Client: The target is the YdaS/YdaT antitoxin of a toxin-antitoxin system from Alteromonadales.

Target sequence: MNNIAKAVKIYGGQTKLGNALGVKQASVWDWMNKYGQAPAKYITRISELTNGQVTIDELLADHVKTDKESAA

Starting nanobody, numbered sequentially: QVQLVETGGGLVQAGGSLRLSCAASGRTFSSYTIAWFRQAPGTEREFVALILSDGTTAYADSVKGRFVISRDNDKNMAYLQMNSLKSEDTAIYYCGARDSDAYGNLFSSSDYDYWGQGTQVTVSS

The predicted pose of the binder on its target:
Amino acid sequence: MNNIAKAVKIYGGQTKLGNALGVKQASVWDWMNKYGQAPAKYITRISELTNGQVTIDELLADHVKTDKESAA
Amino acid sequence: QVQLVETGGGLVQAGGSLRLSCAASGRTFSSYTIAWFRQAPGTEREFVALILSDGTTAYADSVKGRFVISRDNDKNMAYLQMNSLKSEDTAIYYCGARDSDAYGNLFSSSDYDYWGQGTQVTVSS
């Protein structure tokens, strides 16, 4: 499970996180399932919304892995 | 599109300091993730440091505690303060930029779309 998926679970769902960030639920779904990462633009705010339970470093770590590595 | 120019390189003794600058022109600088990479002869570009559009930073383990990346969005500038320099820091240093909403590997040089020409840093012992 990538760290953006952990953040979605902790915050209470894709729609709830999307609303807090000003993005569509479909974008959050793409982060979790298509790209395996949240864009850098949102990393700090996502960590804040989880009260640091998913750290900035953890969300940045999603950017090291490839989609193949995450999906396989 | 954005154009990048690095300055501030030079020759310095081990233990010394240098400050590199990355000047940007073109589109709004504040929408980019900025990173410094370095390349020694016979190697690939190595990640050094990045700074997100909101000022959040990350560093390679080899430079953590010695280098500080910063940005000034009003001036379209990014900086790399390099302290306690070692001979292994000798390289050409490049600044790169990518859109902050893009996907990919923030730590891979292949995922940065815009590059400066590089500035040589040489650390003598």

Consultant: All structures and binding effects here are computed, and none is measured.

Client: In the binder's CDR2, Thr56 hydrogen-bonds to target Thr44 and rests against Ile56. In CDR3, Ala102 grazes target Gln37 and Pro39. Any binding benefit from p.Thr56Ile with p.Ala102Gly?

Consultant: None, the pair is a predicted liability. No reliable pose emerges. Isoleucine lacks the hydrogen-bonding hydroxyl and glycine may loosen the loop, so either could be responsible.

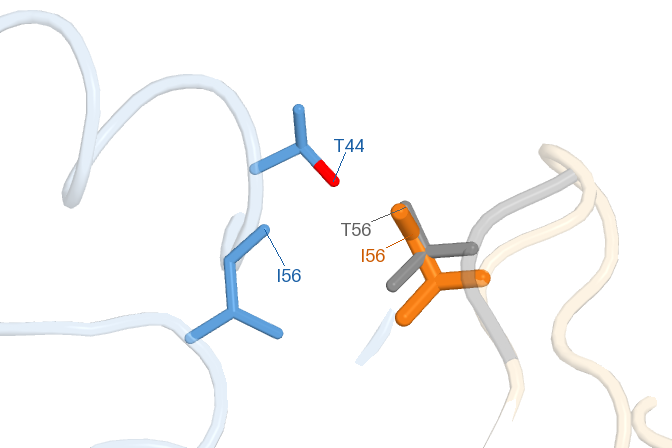
p.Thr56Ile beside target Thr44 and Ile56, with the old side chain gray, the new one orange and target residues blue. Each close-up shows one of several predicted models, with close polar atoms joined by dashes; the discussion ignores those that don't recur across predictions.

Client: In CDR3, Ser100 bonds backbone to backbone with target Ala40 and Lys41, Gly104's backbone bonds to target Gln37 and His63, and Asn105 meets target His63 and Val64. Suppose p.Ser100Glu, p.Gly104Asp and p.Asn105Ser were introduced. What would happen?

Consultant: Binding would probably weaken, and the placement becomes uncertain. Larger acidic side chains may disrupt those backbone bonds.

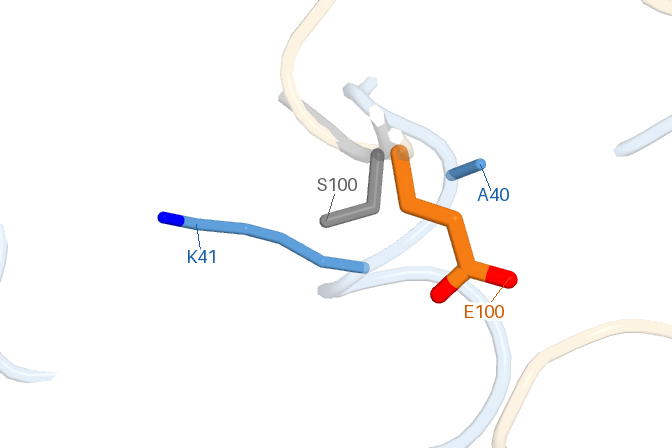
p.Ser100Glu beside target Ala40 and Lys41.

Client: Leu52 in CDR2 just brushes target Ala40. Is p.Leu52Val bad news for binding?

Consultant: Neither good nor bad, by prediction, so the start remains the running best. Valine sits against Ala40, perhaps trading reach for a closer fit.

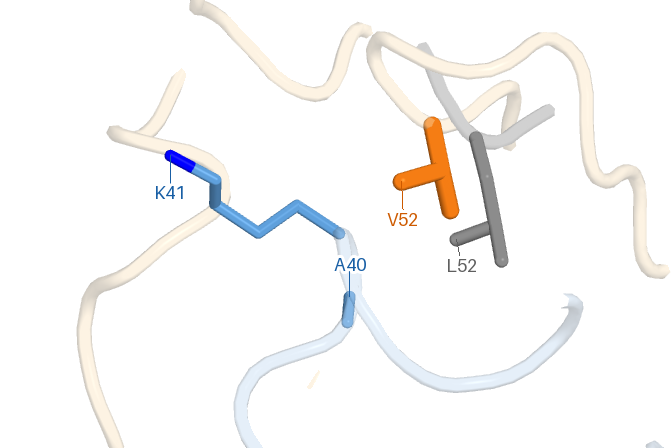
p.Leu52Val beside target Ala40 and Lys41.

Client: Asp101 in CDR3 lies against target Lys41. Any benefit from p.Asp101Leu?

Consultant: Yes, a large predicted benefit, giving a new running best. Leucine keeps Lys41 and adds target Tyr42. Despite lysine's positive charge, its hydrocarbon stem and the neighboring ring seem to prefer a nonpolar partner.

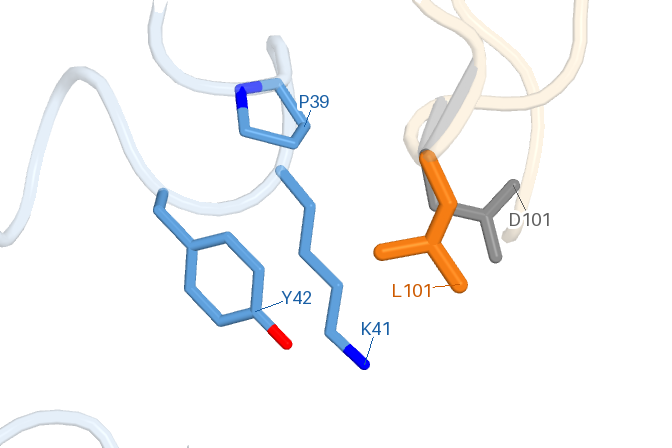
p.Asp101Leu beside target Pro39, Lys41 and Tyr42.

Client: Leu101 now covers target Lys41 and Tyr42, while Leu52 skims target Ala40, Ile43 and Thr44. Suppose we introduce p.Leu52Pro and p.Leu101Gln?

Consultant: Binding would probably weaken sharply, with no dependable pose. Glutamine makes a useful nonpolar contact polar, and proline could distort CDR2.

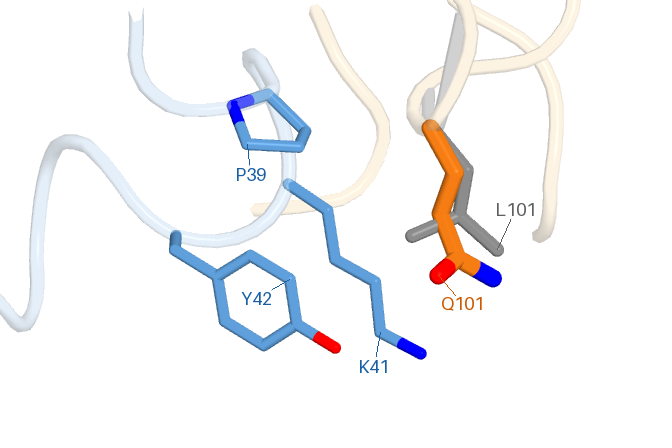
p.Leu101Gln beside target Pro39, Lys41 and Tyr42.

Client: Thr56 still meets target Thr44 and Ile56, and Asp99 has no lasting contact. Tyr103 in CDR3 hydrogen-bonds to target Trp31 and nestles among Trp31, Tyr35, Gln37 and Pro39. Are p.Thr56Ser, p.Asp99Ser and p.Tyr103Phe bad news?

Consultant: No, they are predicted good news, and all join the running best. Ser56 keeps threonine's contacts, Ser99 stays unengaged, and binder Leu106 loses target Ala40. Phe103 retains its neighbors without the hydrogen bond, suggesting that bond is dispensable. No single substitution can take the credit.

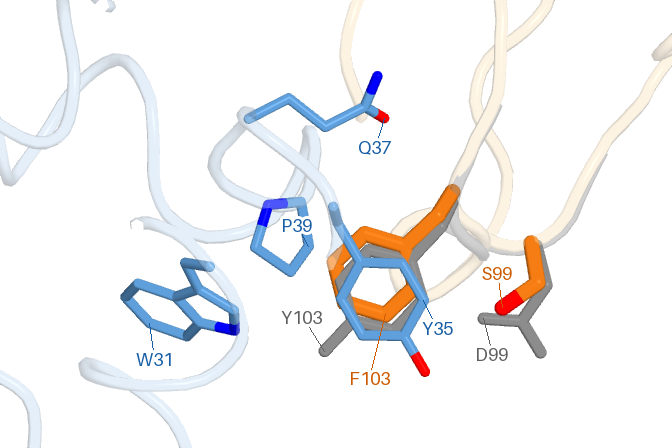
p.Tyr103Phe and p.Asp99Ser, with target Trp31, Tyr35, Gln37 and Pro39.

Client: Ser53 in CDR2 grazes target Lys41, and Gly104 has its backbone bonds to target Gln37 and His63. Any benefit from p.Ser53Asn with p.Gly104Lys?

Consultant: None, they are a serious predicted liability and leave no trustworthy pose. Position 104 may lack room for a side chain, though Asn53 could contribute.

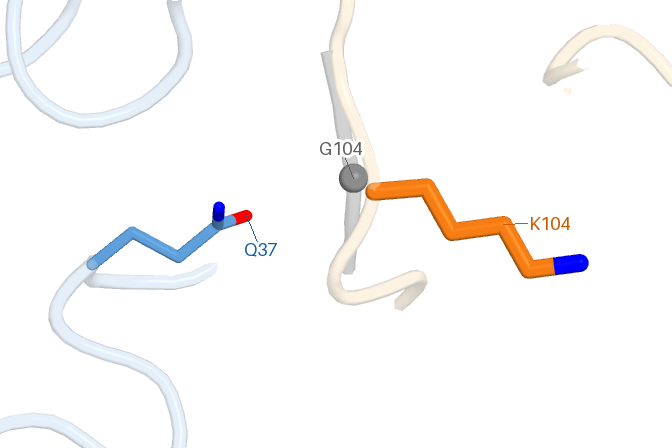
p.Gly104Lys beside target Gln37.

Client: Ala102 brushes target Gln37 and Pro39, and Leu106 in CDR3 leans on target His63. What would p.Ala102Arg with p.Leu106Val do?

Consultant: Binding would likely improve, and both enter the running best. Arg102 remains peripheral and Val106 keeps His63, so the contacts don't explain the gain.

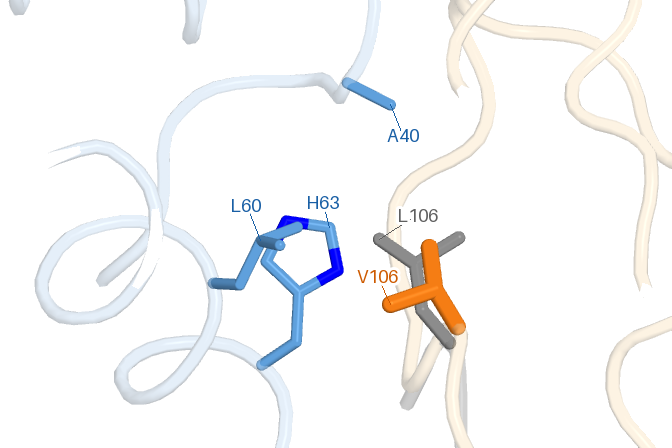
p.Leu106Val beside target Ala40, Leu60 and His63.

Client: Ser56 bonds to target Thr44, Ser100 to the target's Ala40 and Lys41 backbone, and Val106 meets target His63. Are p.Ser56His, p.Ser100Asp and p.Val106Tyr bad news?

Consultant: Yes, very bad news in the prediction. His56 trades Thr44 for target Ile56 and a hydrogen bond to Asp57. Asp100 and Tyr106 keep their partners and press on Ala40, but binder Asp54 loses packing against target Thr44, and Leu101 loses target Tyr42. The added bulk may shift both loops.

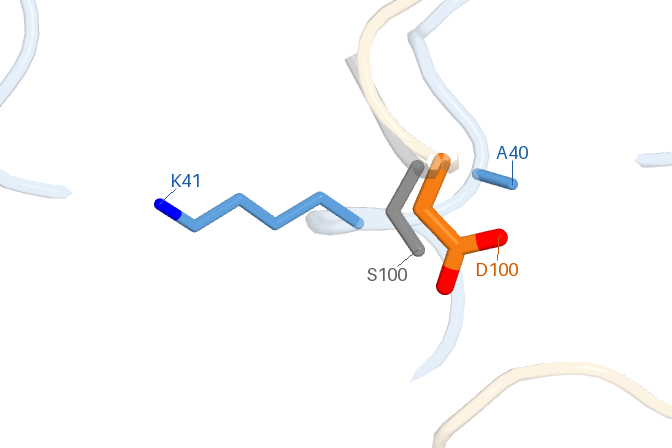
p.Ser100Asp beside target Ala40 and Lys41.

Client: With Val106 against target His63, is there any benefit from p.Val106Tyr alone?

Consultant: None, it is a major predicted liability, without a credible pose. The ring is probably too large here, which could also account for the previous step.

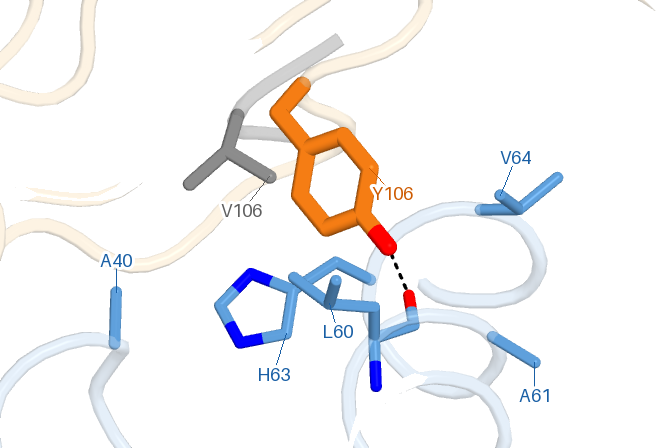
p.Val106Tyr beside target Ala40, Leu60, Ala61, His63 and Val64.

Client: Asp54 in CDR2 touches and hydrogen-bonds to target Thr44, and Ser100 holds target Ala40 and Lys41. Suppose we introduce p.Asp54His and p.Ser100Glu?

Consultant: Binding would probably weaken. His54 touches Thr44 without the bond, while Glu100 keeps the backbone bonds and presses on Ala40. Leu101 loses target Tyr42 and Val106 loses target His63, hinting that CDR3 is displaced.

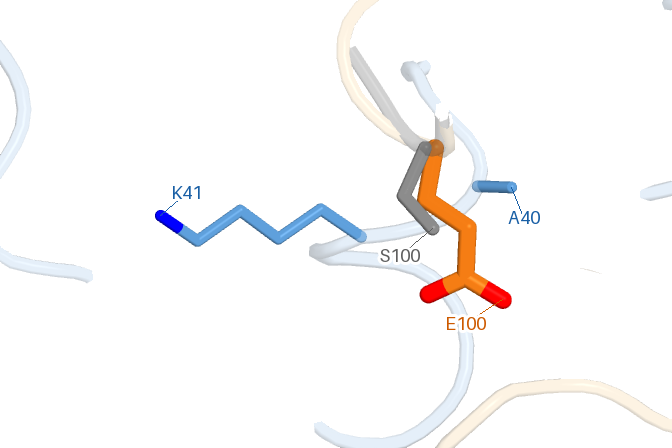
p.Ser100Glu beside target Ala40 and Lys41.

Client: Asp54 has that bond to target Thr44, and Phe107 in CDR3 covers target Leu60 and Val64. Are p.Asp54Leu and p.Phe107Leu bad news?

Consultant: No, predicted good news, and both join the running best. Leu54 lies against Thr44 without a hydrogen bond. Leu107 keeps Val64, while binder Leu50 takes over Leu60. Nonpolar contact may suit Thr44's methyl group, or the smaller residue at 107 may let CDR2 settle closer.

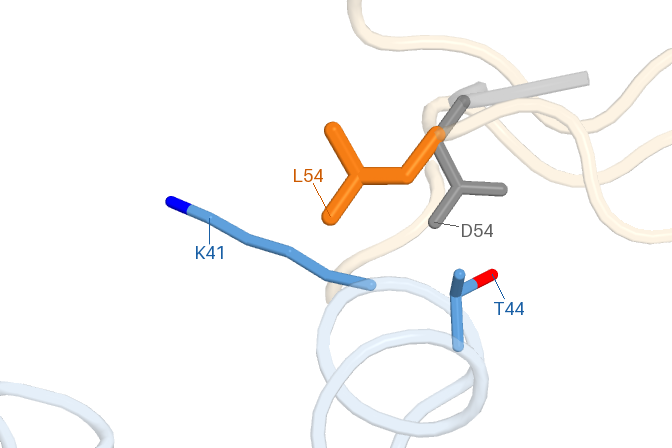
p.Asp54Leu beside target Lys41 and Thr44.

Client: Leu54 rests on target Thr44, Ala58 in CDR2 skims target Asp57 and Leu60, and Ser108 in CDR3 grazes target Asp67. Any benefit from p.Leu54Glu, p.Ala58Ile and p.Ser108Gly?

Consultant: None, they are a large predicted liability. Glu54 keeps Thr44 and Gly108 disengages. Ile58 and Leu52 take Leu60 from Leu50, and Val106 gains a backbone bond to target His63. However, Leu52 leaves target Ile43 and Ser56 loses its Thr44 bond, suggesting CDR2 is pushed out of position.

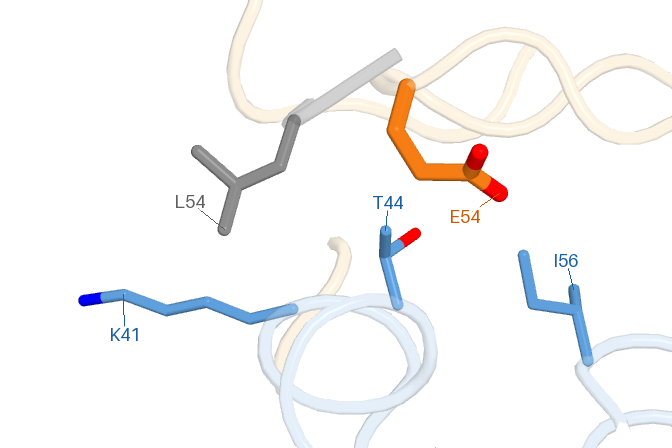
p.Leu54Glu beside target Lys41, Thr44 and Ile56.

Client: Leu52 contacts target Ile43, while Ser56 bonds to target Thr44 and touches Ile56. What would p.Leu52Thr with p.Ser56Thr do?

Consultant: Binding would probably weaken greatly, and the pose becomes uncertain. Thr56 was accommodated in earlier designs, so I suspect the polar residue at 52, though this step cannot separate them.

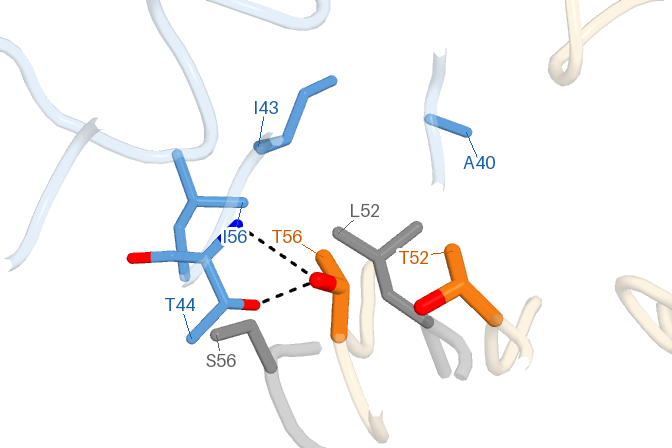
p.Ser56Thr and p.Leu52Thr beside target Ala40, Ile43, Thr44 and Ile56.

Client: Ala58 skims target Asp57 and Leu60. Asn105 touches target His63, Val64 and Asp67, hydrogen-bonding to Asp67. Are p.Ala58Leu and p.Asn105Ser bad news?

Consultant: Yes, very bad news by prediction. Ser105 loses Asp67 and only grazes the others. Leu58 takes Leu60 from Leu50, and Ser56 leaves target Thr44. Binder Arg98 and Val106 gain bonds to His63, and Ser100 presses on target Ala40, apparently without compensating. Serine may be too short, or bulk at 58 may unseat CDR2.

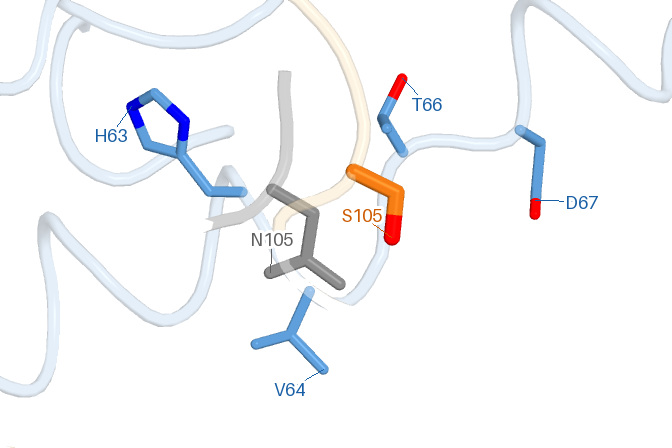
p.Asn105Ser beside target His63, Val64, Thr66 and Asp67.

Client: Phe103 sits among target Trp31, Tyr35, Gln37 and Pro39. Any benefit from p.Phe103Ile?

Consultant: No predicted benefit and no harm, so the running best keeps phenylalanine. Isoleucine loses only Trp31, suggesting that hydrophobic bulk suffices without a ring.

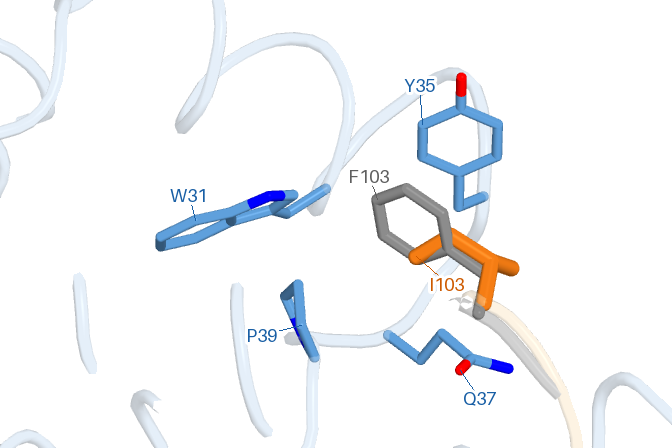
p.Phe103Ile beside target Trp31, Tyr35, Gln37 and Pro39.

Client: Leu54 meets target Thr44, and Val106 meets target His63. Suppose we introduce p.Leu54Arg and p.Val106Leu?

Consultant: Binding would probably weaken markedly. Both keep their partners, Arg54 adds a salt bridge to target Glu48, and Ser100 presses on target Ala40, but Leu101 loses target Tyr42. An exposed salt bridge may not repay that lost packing, though either substitution could be the cause.

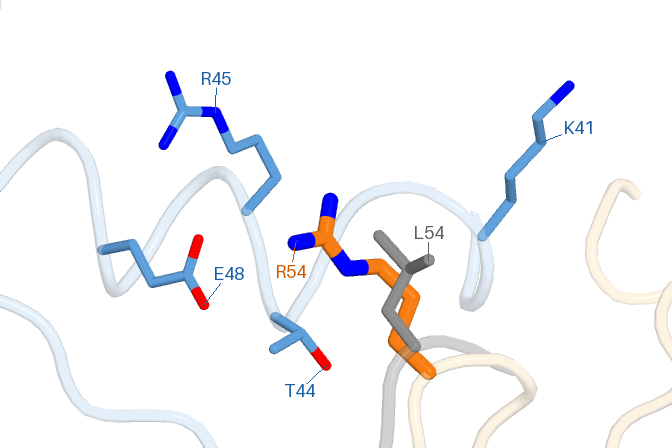
p.Leu54Arg beside target Lys41, Thr44, Arg45 and Glu48.

Client: Which design is best overall?

Consultant: The one carrying p.Asp54Leu, p.Thr56Ser, p.Asp99Ser, p.Asp101Leu, p.Ala102Arg, p.Tyr103Phe, p.Leu106Val and p.Phe107Leu. It has a confidently modelled interface and far better predicted binding than the start.

Its sequence is: QVQLVETGGGLVQAGGSLRLSCAASGRTFSSYTIAWFRQAPGTEREFVALILSLGSTAYADSVKGRFVISRDNDKNMAYLQMNSLKSEDTAIYYCGARSSLRFGNVLSSSDYDYWGQGTQVTVSS

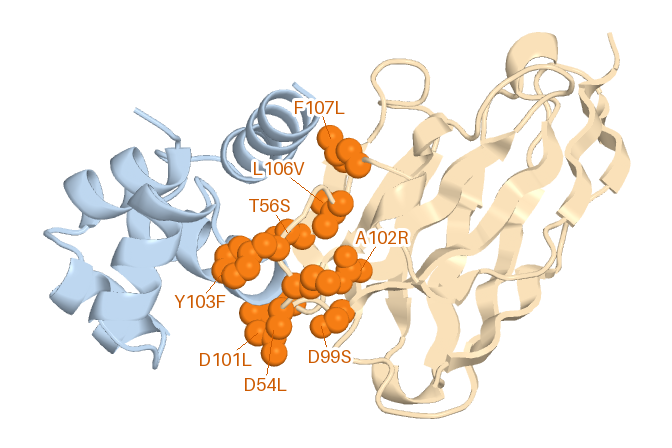
The final complex, with the target pale blue, the binder pale orange and side chains that differ from the start as orange spheres.

Client: What does this target want from a binder?

Consultant: The predictions favor nonpolar packing around a few hydrogen bonds. In CDR3, the clearest preference is leucine at 101 against target Lys41 and Tyr42. They also favor phenylalanine or isoleucine at 103 by target Tyr35, Gln37 and Pro39, valine at 106 on His63, and leucine at 107 on Val64. Small Ser100 and Gly104 supply backbone bonds, and Asn105 reaches target Asp67.

In CDR2, they favor leucines at 50, 52 and 54 against target Leu60, Ile43 and Thr44 respectively, with a small hydroxyl side chain at 56 bonding to Thr44.

They disfavor tyrosine at 106. Less certainly, since these came in combinations, they argue against charge at 54, 100 or 104, polar residues at 52 or 101, bulk at 58, and new contacts that cost the hold on target Tyr42 or Thr44.